The starting design is a nanobody that sets all three of its CDR loops against an iron-sulfur cluster assembly accessory protein from a Nitrospirota bacterium.

Target: MLKISEVAAEKAKEILKAEGKEGWGLRIFIHGSGCCGPSYGMDIDEKAAEGDQTVETNGLKVFCDSEAFASLTDKEMDFIKTEQGEGFVINNVGGTAPSCGSGCSGCED

Starting nanobody: QVQLQESGGGSVQAGGSLTLSCAASGYTFRFYHMGWFRQAPGKENEGVAAIFSFSFTTTYADSVKGRFTISRDNAKDTVYLRMNSLKPEDTAIYYCASNWWFGWYGPEGLYWGQGTQVTVSS

The predicted pose of the binder on its target:
Amino acid sequence: MLKISEVAAEKAKEILKAEGKEGWGLRIFIHGSGCCGPSYGMDIDEKAAEGDQTVETNGLKVFCDSEAFASLTDKEMDFIKTEQGEGFVINNVGGTAPSCGSGCSGCED
Amino acid sequence: QVQLQESGGGSVQAGGSLTLSCAASGYTFRFYHMGWFRQAPGKENEGVAAIFSFSFTTTYADSVKGRFTISRDNAKDTVYLRMNSLKPEDTAIYYCASNWWFGWYGPEGLYWGQGTQVTVSS
């Protein structure tokens, strides 16, 4: 199942509270395919849909359909901060970026 | 259904100014980082400016620093690009893009607008 860091869970809950949706969860879904695997979309939802898998960790609920759930099984969601910006990331378990230096620099063409 | 709609493009003389707007709908705008990208004929798509959702941090391509300003209005689900001191080399189709993850590899758009043409005459 998708692993979610404490930092990522806390940040997501802050946003839900700011939207007036405390107690809701995230929805992560497959948006499309990229060179380094699927592209994921994210939004918020009040409850799971029929056939969803629900991941709950660190006080955050995440809803996924079966395809997204399977795709995320070996992934970890984190929240990183750098001098260049901040944001959520999904990495392979093991803490590396999806690129291998000469591979997918984000999204190639 | 997510939609990003650019407006404000057009033709100007070198040294002129334009402000682009991008209205977003169909998702929770506050989760998403916003960016502007451009593609000139025969060139790769290049990141122009980005503004992060959480920290207000902005980044700019070196070629536009000091001339372009990105801003966002979370109450209106809209991002702006104010372009001053325009040069002929700024001529391109400008795209608004949105992503909730922003990795080290540069802005990767999850959702993209249709684009708006900016033409700068010498």

CDR1 lies across a helix and neighboring strands of the target, where the nanobody's R30 forms a salt bridge with target E19. CDR2 reaches the stretch around target E86, and CDR3 covers strands carrying target Y40, M42 and F88. Numbering is sequential along each chain and follows no antibody scheme.

All structures here are predicted, and the changes in binding are computed from them rather than measured. Each trial mutates the reference, the best nanobody so far.

## Trial 1: Y32E

In CDR1, Y32 hydrogen-bonds to the backbone of target M42. What happens with glutamate in its place?

The mutation is predicted to impair binding severely and is dropped. The variant cannot be placed reliably on the target, so its contacts are unknown. The shorter, charged side chain may be unable to replace tyrosine's bond.

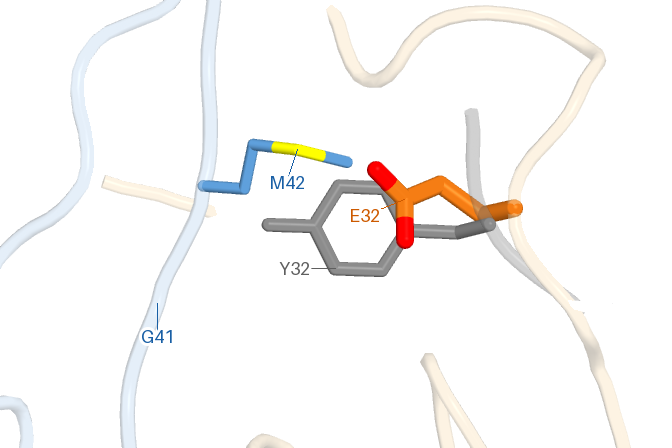
Y32E overlaid on the earlier pose, with the old side chain gray, the new one orange, and target G41 and M42 blue. Dashes in these pictures mark polar contacts in a single prediction; the text goes by what most predictions agree on, which may be fewer bonds.

## Trial 2: F54L

F54 in CDR2 rests against target I15, F79, E86, G87 and F88. How does the smaller leucine compare?

It comes out ahead in the prediction, and F54L enters the reference. L54 touches target K11, I15 and F79, and its backbone hydrogen-bonds to E86. The nanobody's W100 also gains a backbone bond with target F88. Less hydrophobic bulk may let the loops settle closer.

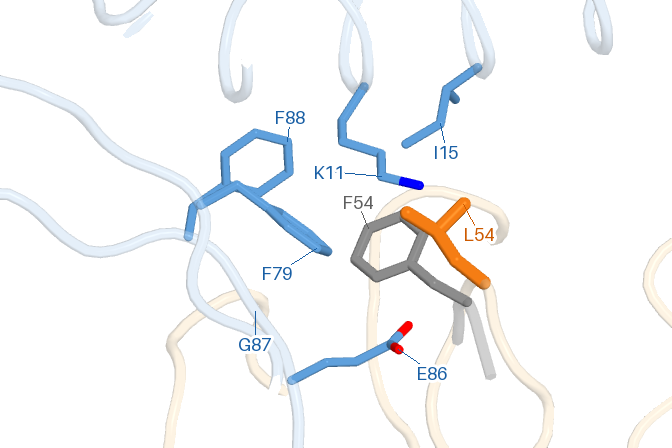
F54L among target K11, I15, F79, E86 and F88.

## Trial 3: W101V

In this reference, W101 of CDR3 spans target Y40, F88, V89 and I90. What does trimming it to valine do?

Predicted binding hardly changes, so tryptophan stays. V101 only grazes target F88, while other contacts rearrange: the nanobody's W100 reaches target I28 but loses its backbone bond with F88. Gains and losses may cancel.

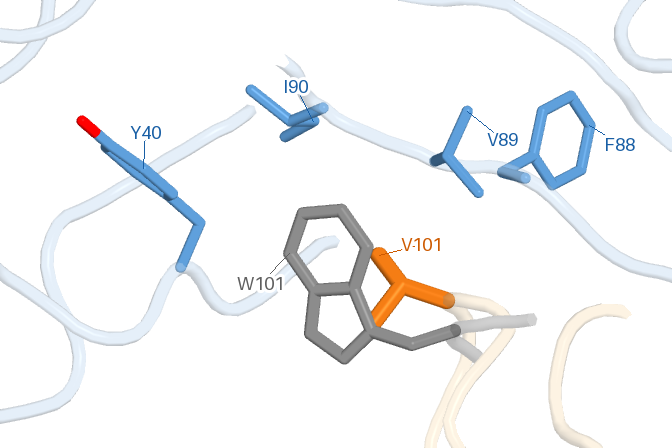
W101V beside target Y40, F88, V89 and I90.

## Trial 4: F102M

F102 in CDR3 lies along target I80, T82, G85, E86, G87 and V89, and its backbone pairs with that of F88. How does flexible methionine fare?

The result is a predicted loss, and F102 remains. M102 preserves the backbone bond but gives up target T82 and G85. In this setting, the flat ring probably covers the surface better.

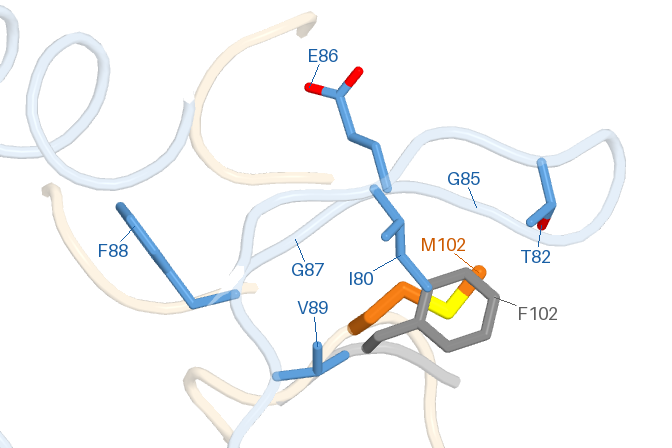
F102M with target I80, T82 and G85 through V89.

## Trial 5: F102W

The same F102 covers the target strands bearing I80 and V89. What if it grows to tryptophan?

This variant is expected to be a weaker binder and is set aside. W102 merely brushes target F88 and V89, and the backbone pairing disappears. The double ring seems too bulky to sit as phenylalanine does.

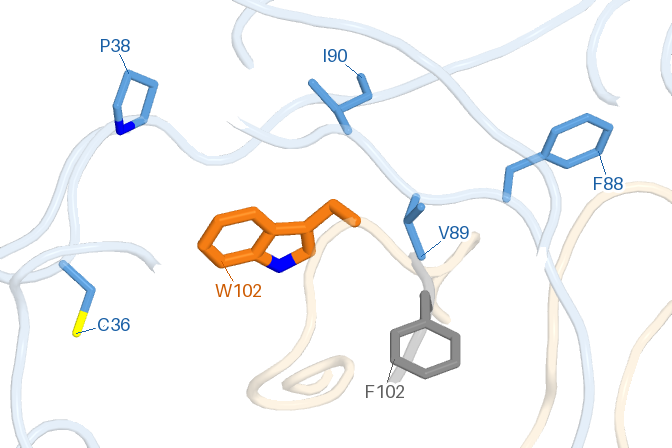
F102W near target C36, P38, F88 and V89, with the old binder overlaid on the new pose.

## Trial 6: W100S

W100 in CDR3 contacts target Y40, G41, M42, M77 and F88, hydrogen-bonding to the backbones of Y40 and F88. What follows from a change to serine?

It is predicted to diminish binding, so the reference stands. S100 retains only target M42, and the nanobody repositions. A small polar side chain presumably leaves this hydrophobic patch unfilled.

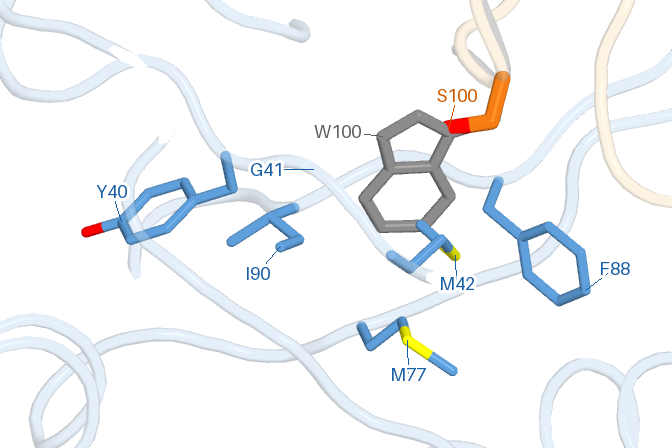
W100S against target Y40, M42, M77 and F88.

## Trial 7: F31L+F52N+F102M

F31 in CDR1 meets target I15, L26, M42 and I44, F52 in CDR2 meets target G85 and E86, and F102 covers the surface around target I80 and V89. What comes of replacing them with leucine, asparagine and methionine, respectively?

The combination is predicted to boost binding and becomes the reference. L31 touches target I15, D43 and I44, N52 hydrogen-bonds to the backbone of target E86, and M102 reaches target Q84 while keeping its backbone bond with F88.

Asparagine's amide may suit the exposed backbone better than a ring does, but no single mutation can take the credit. F102M alone is a predicted loss in trial 4, so its partners either outweigh or alter its effect.

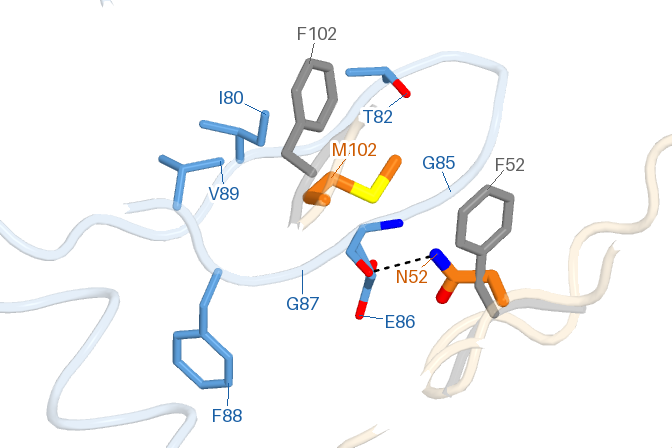
F52N and F102M around target I80, T82 and G85 through V89.

## Trial 8: W100D

W100 now sits among target Y40, G41, M42, F88 and I90, still bonded to the backbone of Y40. How does aspartate do there?

It falls far behind in the prediction and is discarded. D100 makes only glancing contact with target Y40, although the nanobody's W101 picks up target M42 and F88. Removing the ring and bringing a charge to a nonpolar surface are both likely to be costly.

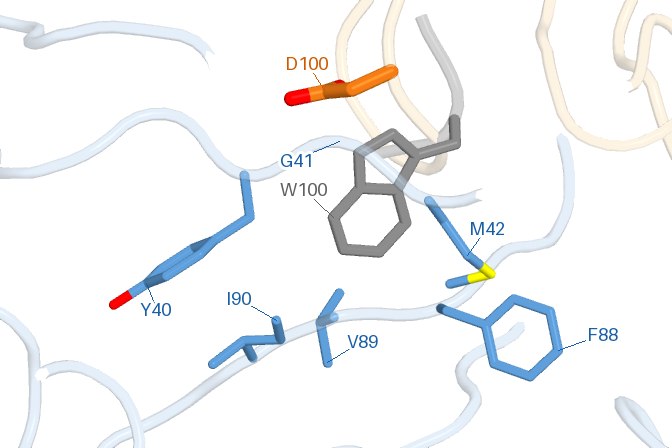
W100D beside target Y40, M42, F88 and I90.

## Trial 9: W101V

In the current reference, W101 leans only on target I90. What does valine do in this setting?

It brings a predicted gain, and W101V is carried forward. V101 itself just skims target F88, but the nanobody's W100 gains target M77 and its L110 gains target S39. The benefit may be indirect, with a smaller residue letting CDR3 settle. The same mutation is neutral in trial 3, so its effect depends on the surrounding sequence.

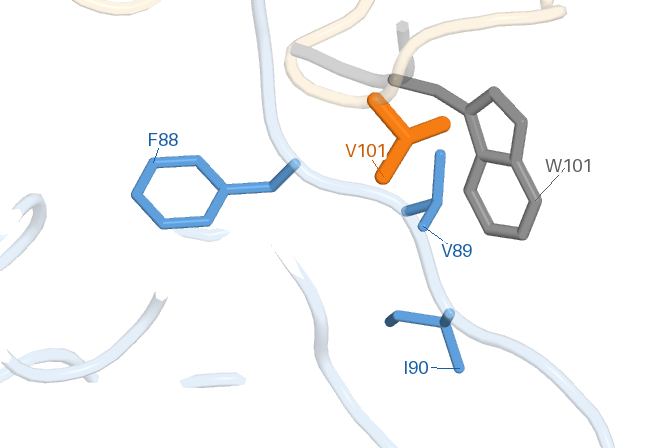
W101V next to target F88, V89 and I90.

## Trial 10: W100S

With valine beside it, W100 touches target G41, M42, M77, F88 and I90 and bonds to the backbone of Y40. How does serine compare now?

The predicted loss is large, and W100 stays. S100 touches target M42 and hydrogen-bonds to its backbone, while the nanobody's L110 loses target S39 and Y40. The new bond apparently cannot make up for the ring's broad coverage.

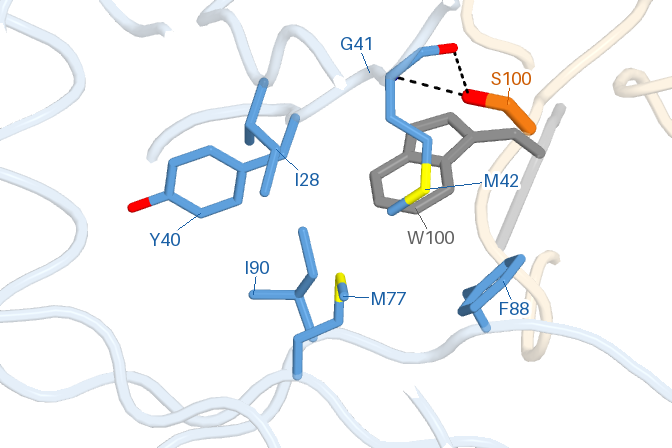
W100S among target Y40, M42, M77, F88 and I90.

## Trial 11: S55N

S55 in CDR2 lies against target E86. What difference does asparagine make?

The prediction is essentially level, so serine is kept. N55 touches the same target residue, which suggests that either small polar side chain serves.

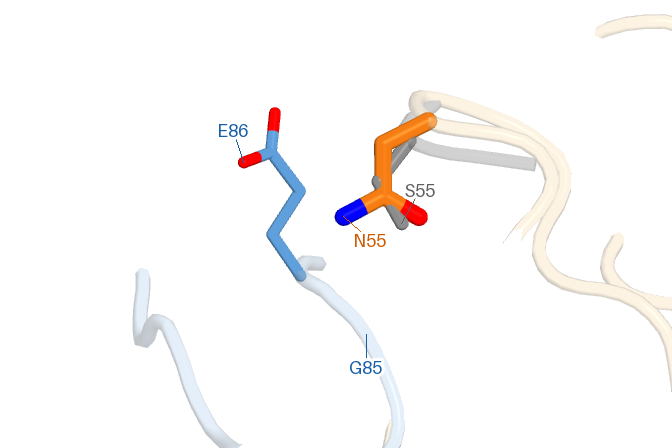
S55N beside target G85 and E86.

## Trial 12: L31W

L31 in CDR1 now nestles against target M42 and I44. What is the effect of tryptophan here?

The variant is expected to be a much weaker binder and is rejected. No dependable placement emerges, so contacts cannot explain the result. Both phenylalanine and leucine are accommodated here, and tryptophan may simply exceed the available room.

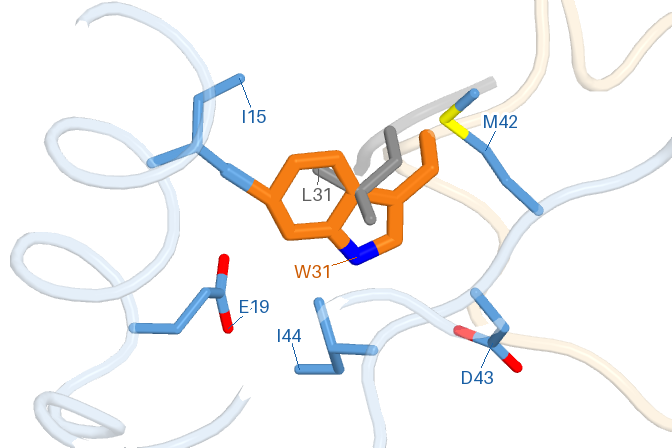
L31W with target I15, E19, M42, D43 and I44.

## Trial 13: T57S

T57 in CDR2 touches Q84 in a target loop. What happens when a change to serine removes its methyl group?

Predicted binding holds steady, and the reference keeps threonine. S57 hydrogen-bonds to the backbone of target Q84, apparently an even trade for the earlier packing.

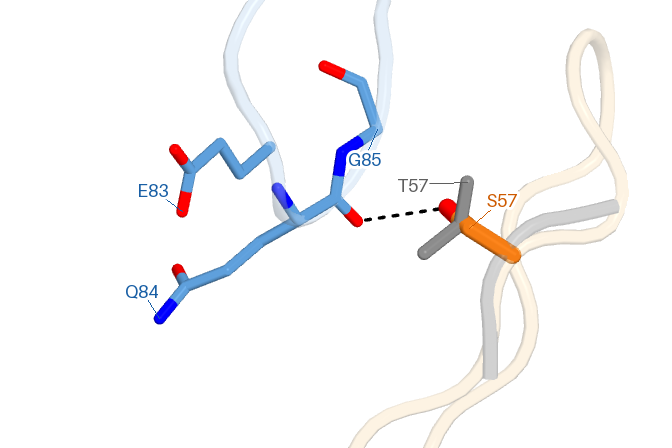
T57S near target E83, Q84 and G85.

## Trial 14: W104L

W104 belongs to CDR3 and has no consistent contact with the target. How does leucine fare?

The two come out about even in the prediction, and W104 remains. L104 also stays clear of the target, which probably explains the tolerance. The nanobody's V101 gains contact with target I90 to no evident benefit.

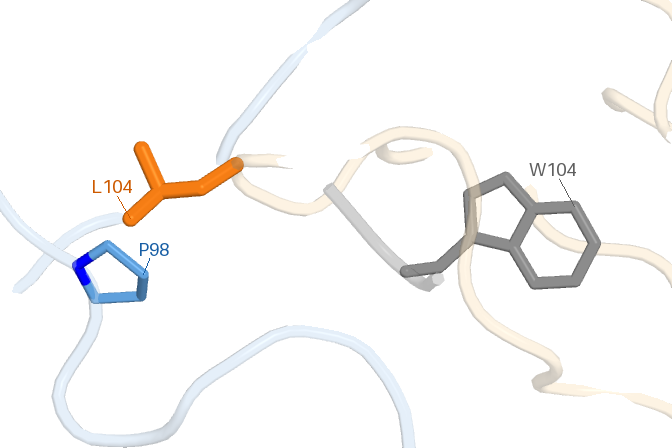
W104L and target P98, with the old binder overlaid on the new pose.

## Trial 15: T59H+L110F+Y111N

T59 in CDR2 grazes target Q84. In CDR3, L110 covers target H31, S39 and Y40, and Y111 also meets target H31. What do histidine, phenylalanine and asparagine do in these respective places?

Together they are predicted to impair binding sharply, and none is kept. The nanobody sits differently, with H59 bonding to the backbone of target Q84 and N111 still touching target H31. F110 makes a backbone hydrogen bond to target H31 but loses leucine's packing. That loss is a plausible cause, though the mutations' effects cannot be separated.

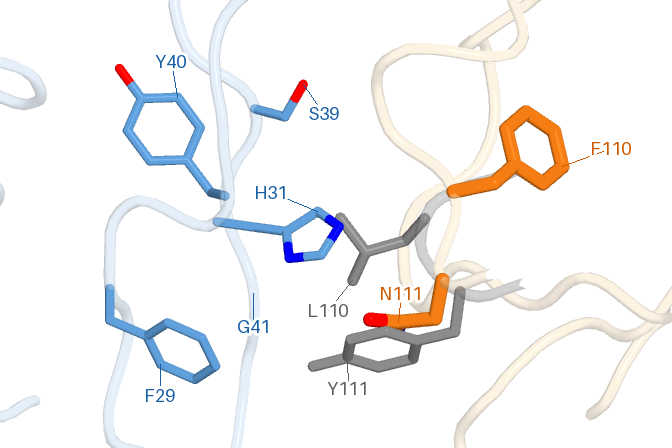
L110F and Y111N by target F29, H31, S39 and Y40.

## Trial 16: W100S+V101E+M102G

W100 fills the patch around target M42 and M77, V101 brushes target F88, and M102 lies over target I80 and G85 through G87. What if this CDR3 stretch becomes serine, glutamate and glycine?

A large predicted loss leaves the reference unchanged. S100 holds only target M42, E101 touches target V89, and G102 keeps just the backbone bond with target F88. Stripping away hydrophobic side chains is the likely cause. W100S alone gives a large predicted loss in trial 10, so the cost of the other mutations is unclear.

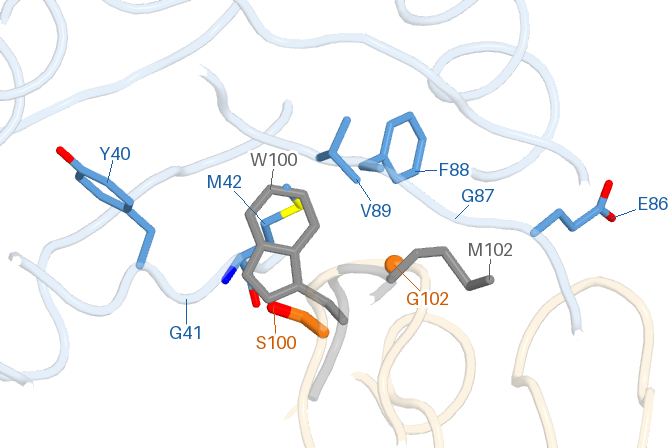
W100S and M102G with target Y40 through M42 and E86 through V89.

## Trial 17: W100N

W100 combines a hydrogen bond to the backbone of target Y40 with contacts on G41, M42, M77, F88 and I90. How does asparagine, another hydrogen-bond donor, compare?

It is predicted to diminish binding greatly and is not adopted. The nanobody moves, and N100 touches target G41 and M42, bonding to the latter's backbone. As with serine, a polar contact seems a poor substitute for reaching target M77, F88 and I90.

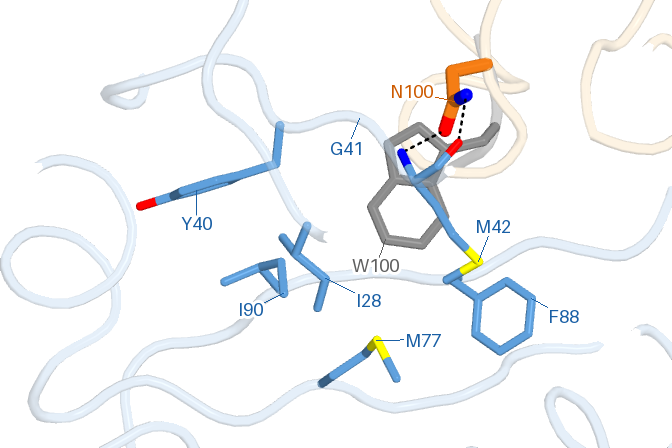
W100N among target G41, M42, M77, F88 and I90.

## Trial 18: Y105R

Y105 in CDR3 makes light contact with target Q84. What does positively charged arginine do here?

Binding is predicted to stay much the same, so tyrosine is retained. R105 finds no lasting partner on the target, suggesting that this position contributes little directly.

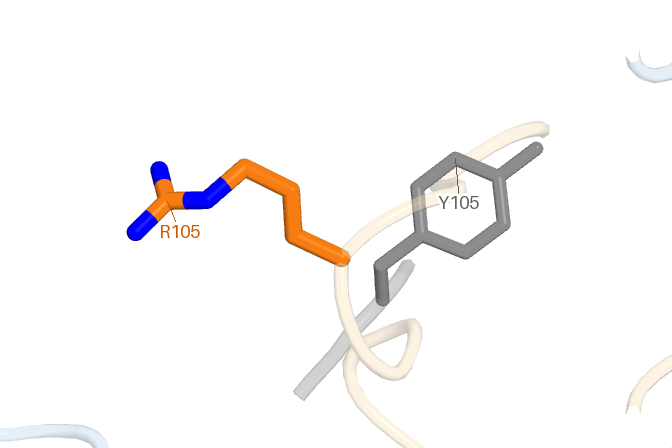
Y105R, with the old binder overlaid on the new pose.

## The best design and what the target favors

The best design is the reference from trial 9, carrying F31L+F52N+F54L+W101V+F102M. It comes out far ahead of the start in the prediction, and its interface is modelled with confidence.

Final nanobody: QVQLQESGGGSVQAGGSLTLSCAASGYTFRLYHMGWFRQAPGKENEGVAAINSLSFTTTYADSVKGRFTISRDNAKDTVYLRMNSLKPEDTAIYYCASNWVMGWYGPEGLYWGQGTQVTVSS

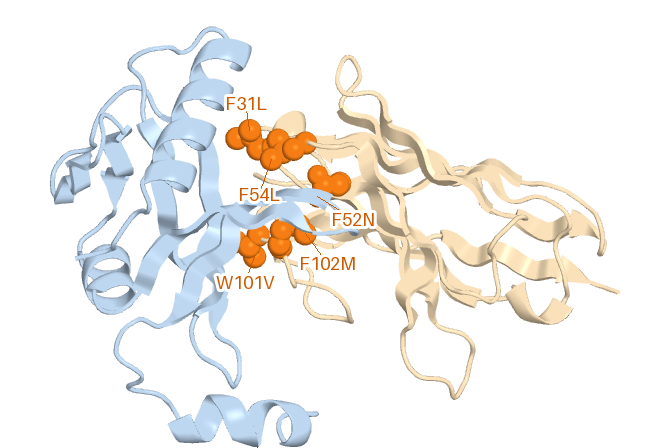
The final complex, with the target pale blue, the nanobody pale orange and the side chains that differ from the start as orange spheres.

The predictions favor a large aromatic anchor at nanobody position 100, where tryptophan covers target M42, M77, F88 and I90 and bonds to the backbone of Y40. Around it they favor moderately sized hydrophobic residues: leucine at 54 and, in the final setting, valine at 101. Leucine at 31, asparagine at 52 and methionine at 102 are supported only as a set.

The favored interface also uses the target's backbone, with nanobody Y32, N52 and M102 hydrogen-bonding to target M42, E86 and F88, respectively. The nanobody's L110 and Y111 look worth preserving against target H31, though that evidence comes from a combined trial. Its T28 and R30 make polar contacts with target D43 and E19, whose value is untested.

The changes to avoid, according to the predictions, are small polar or charged residues at nanobody position 100, glutamate at 32, and tryptophan at 31 or 102. Positions 55, 57, 104 and 105 tolerate the substitutions tried but offer no predicted gain from them.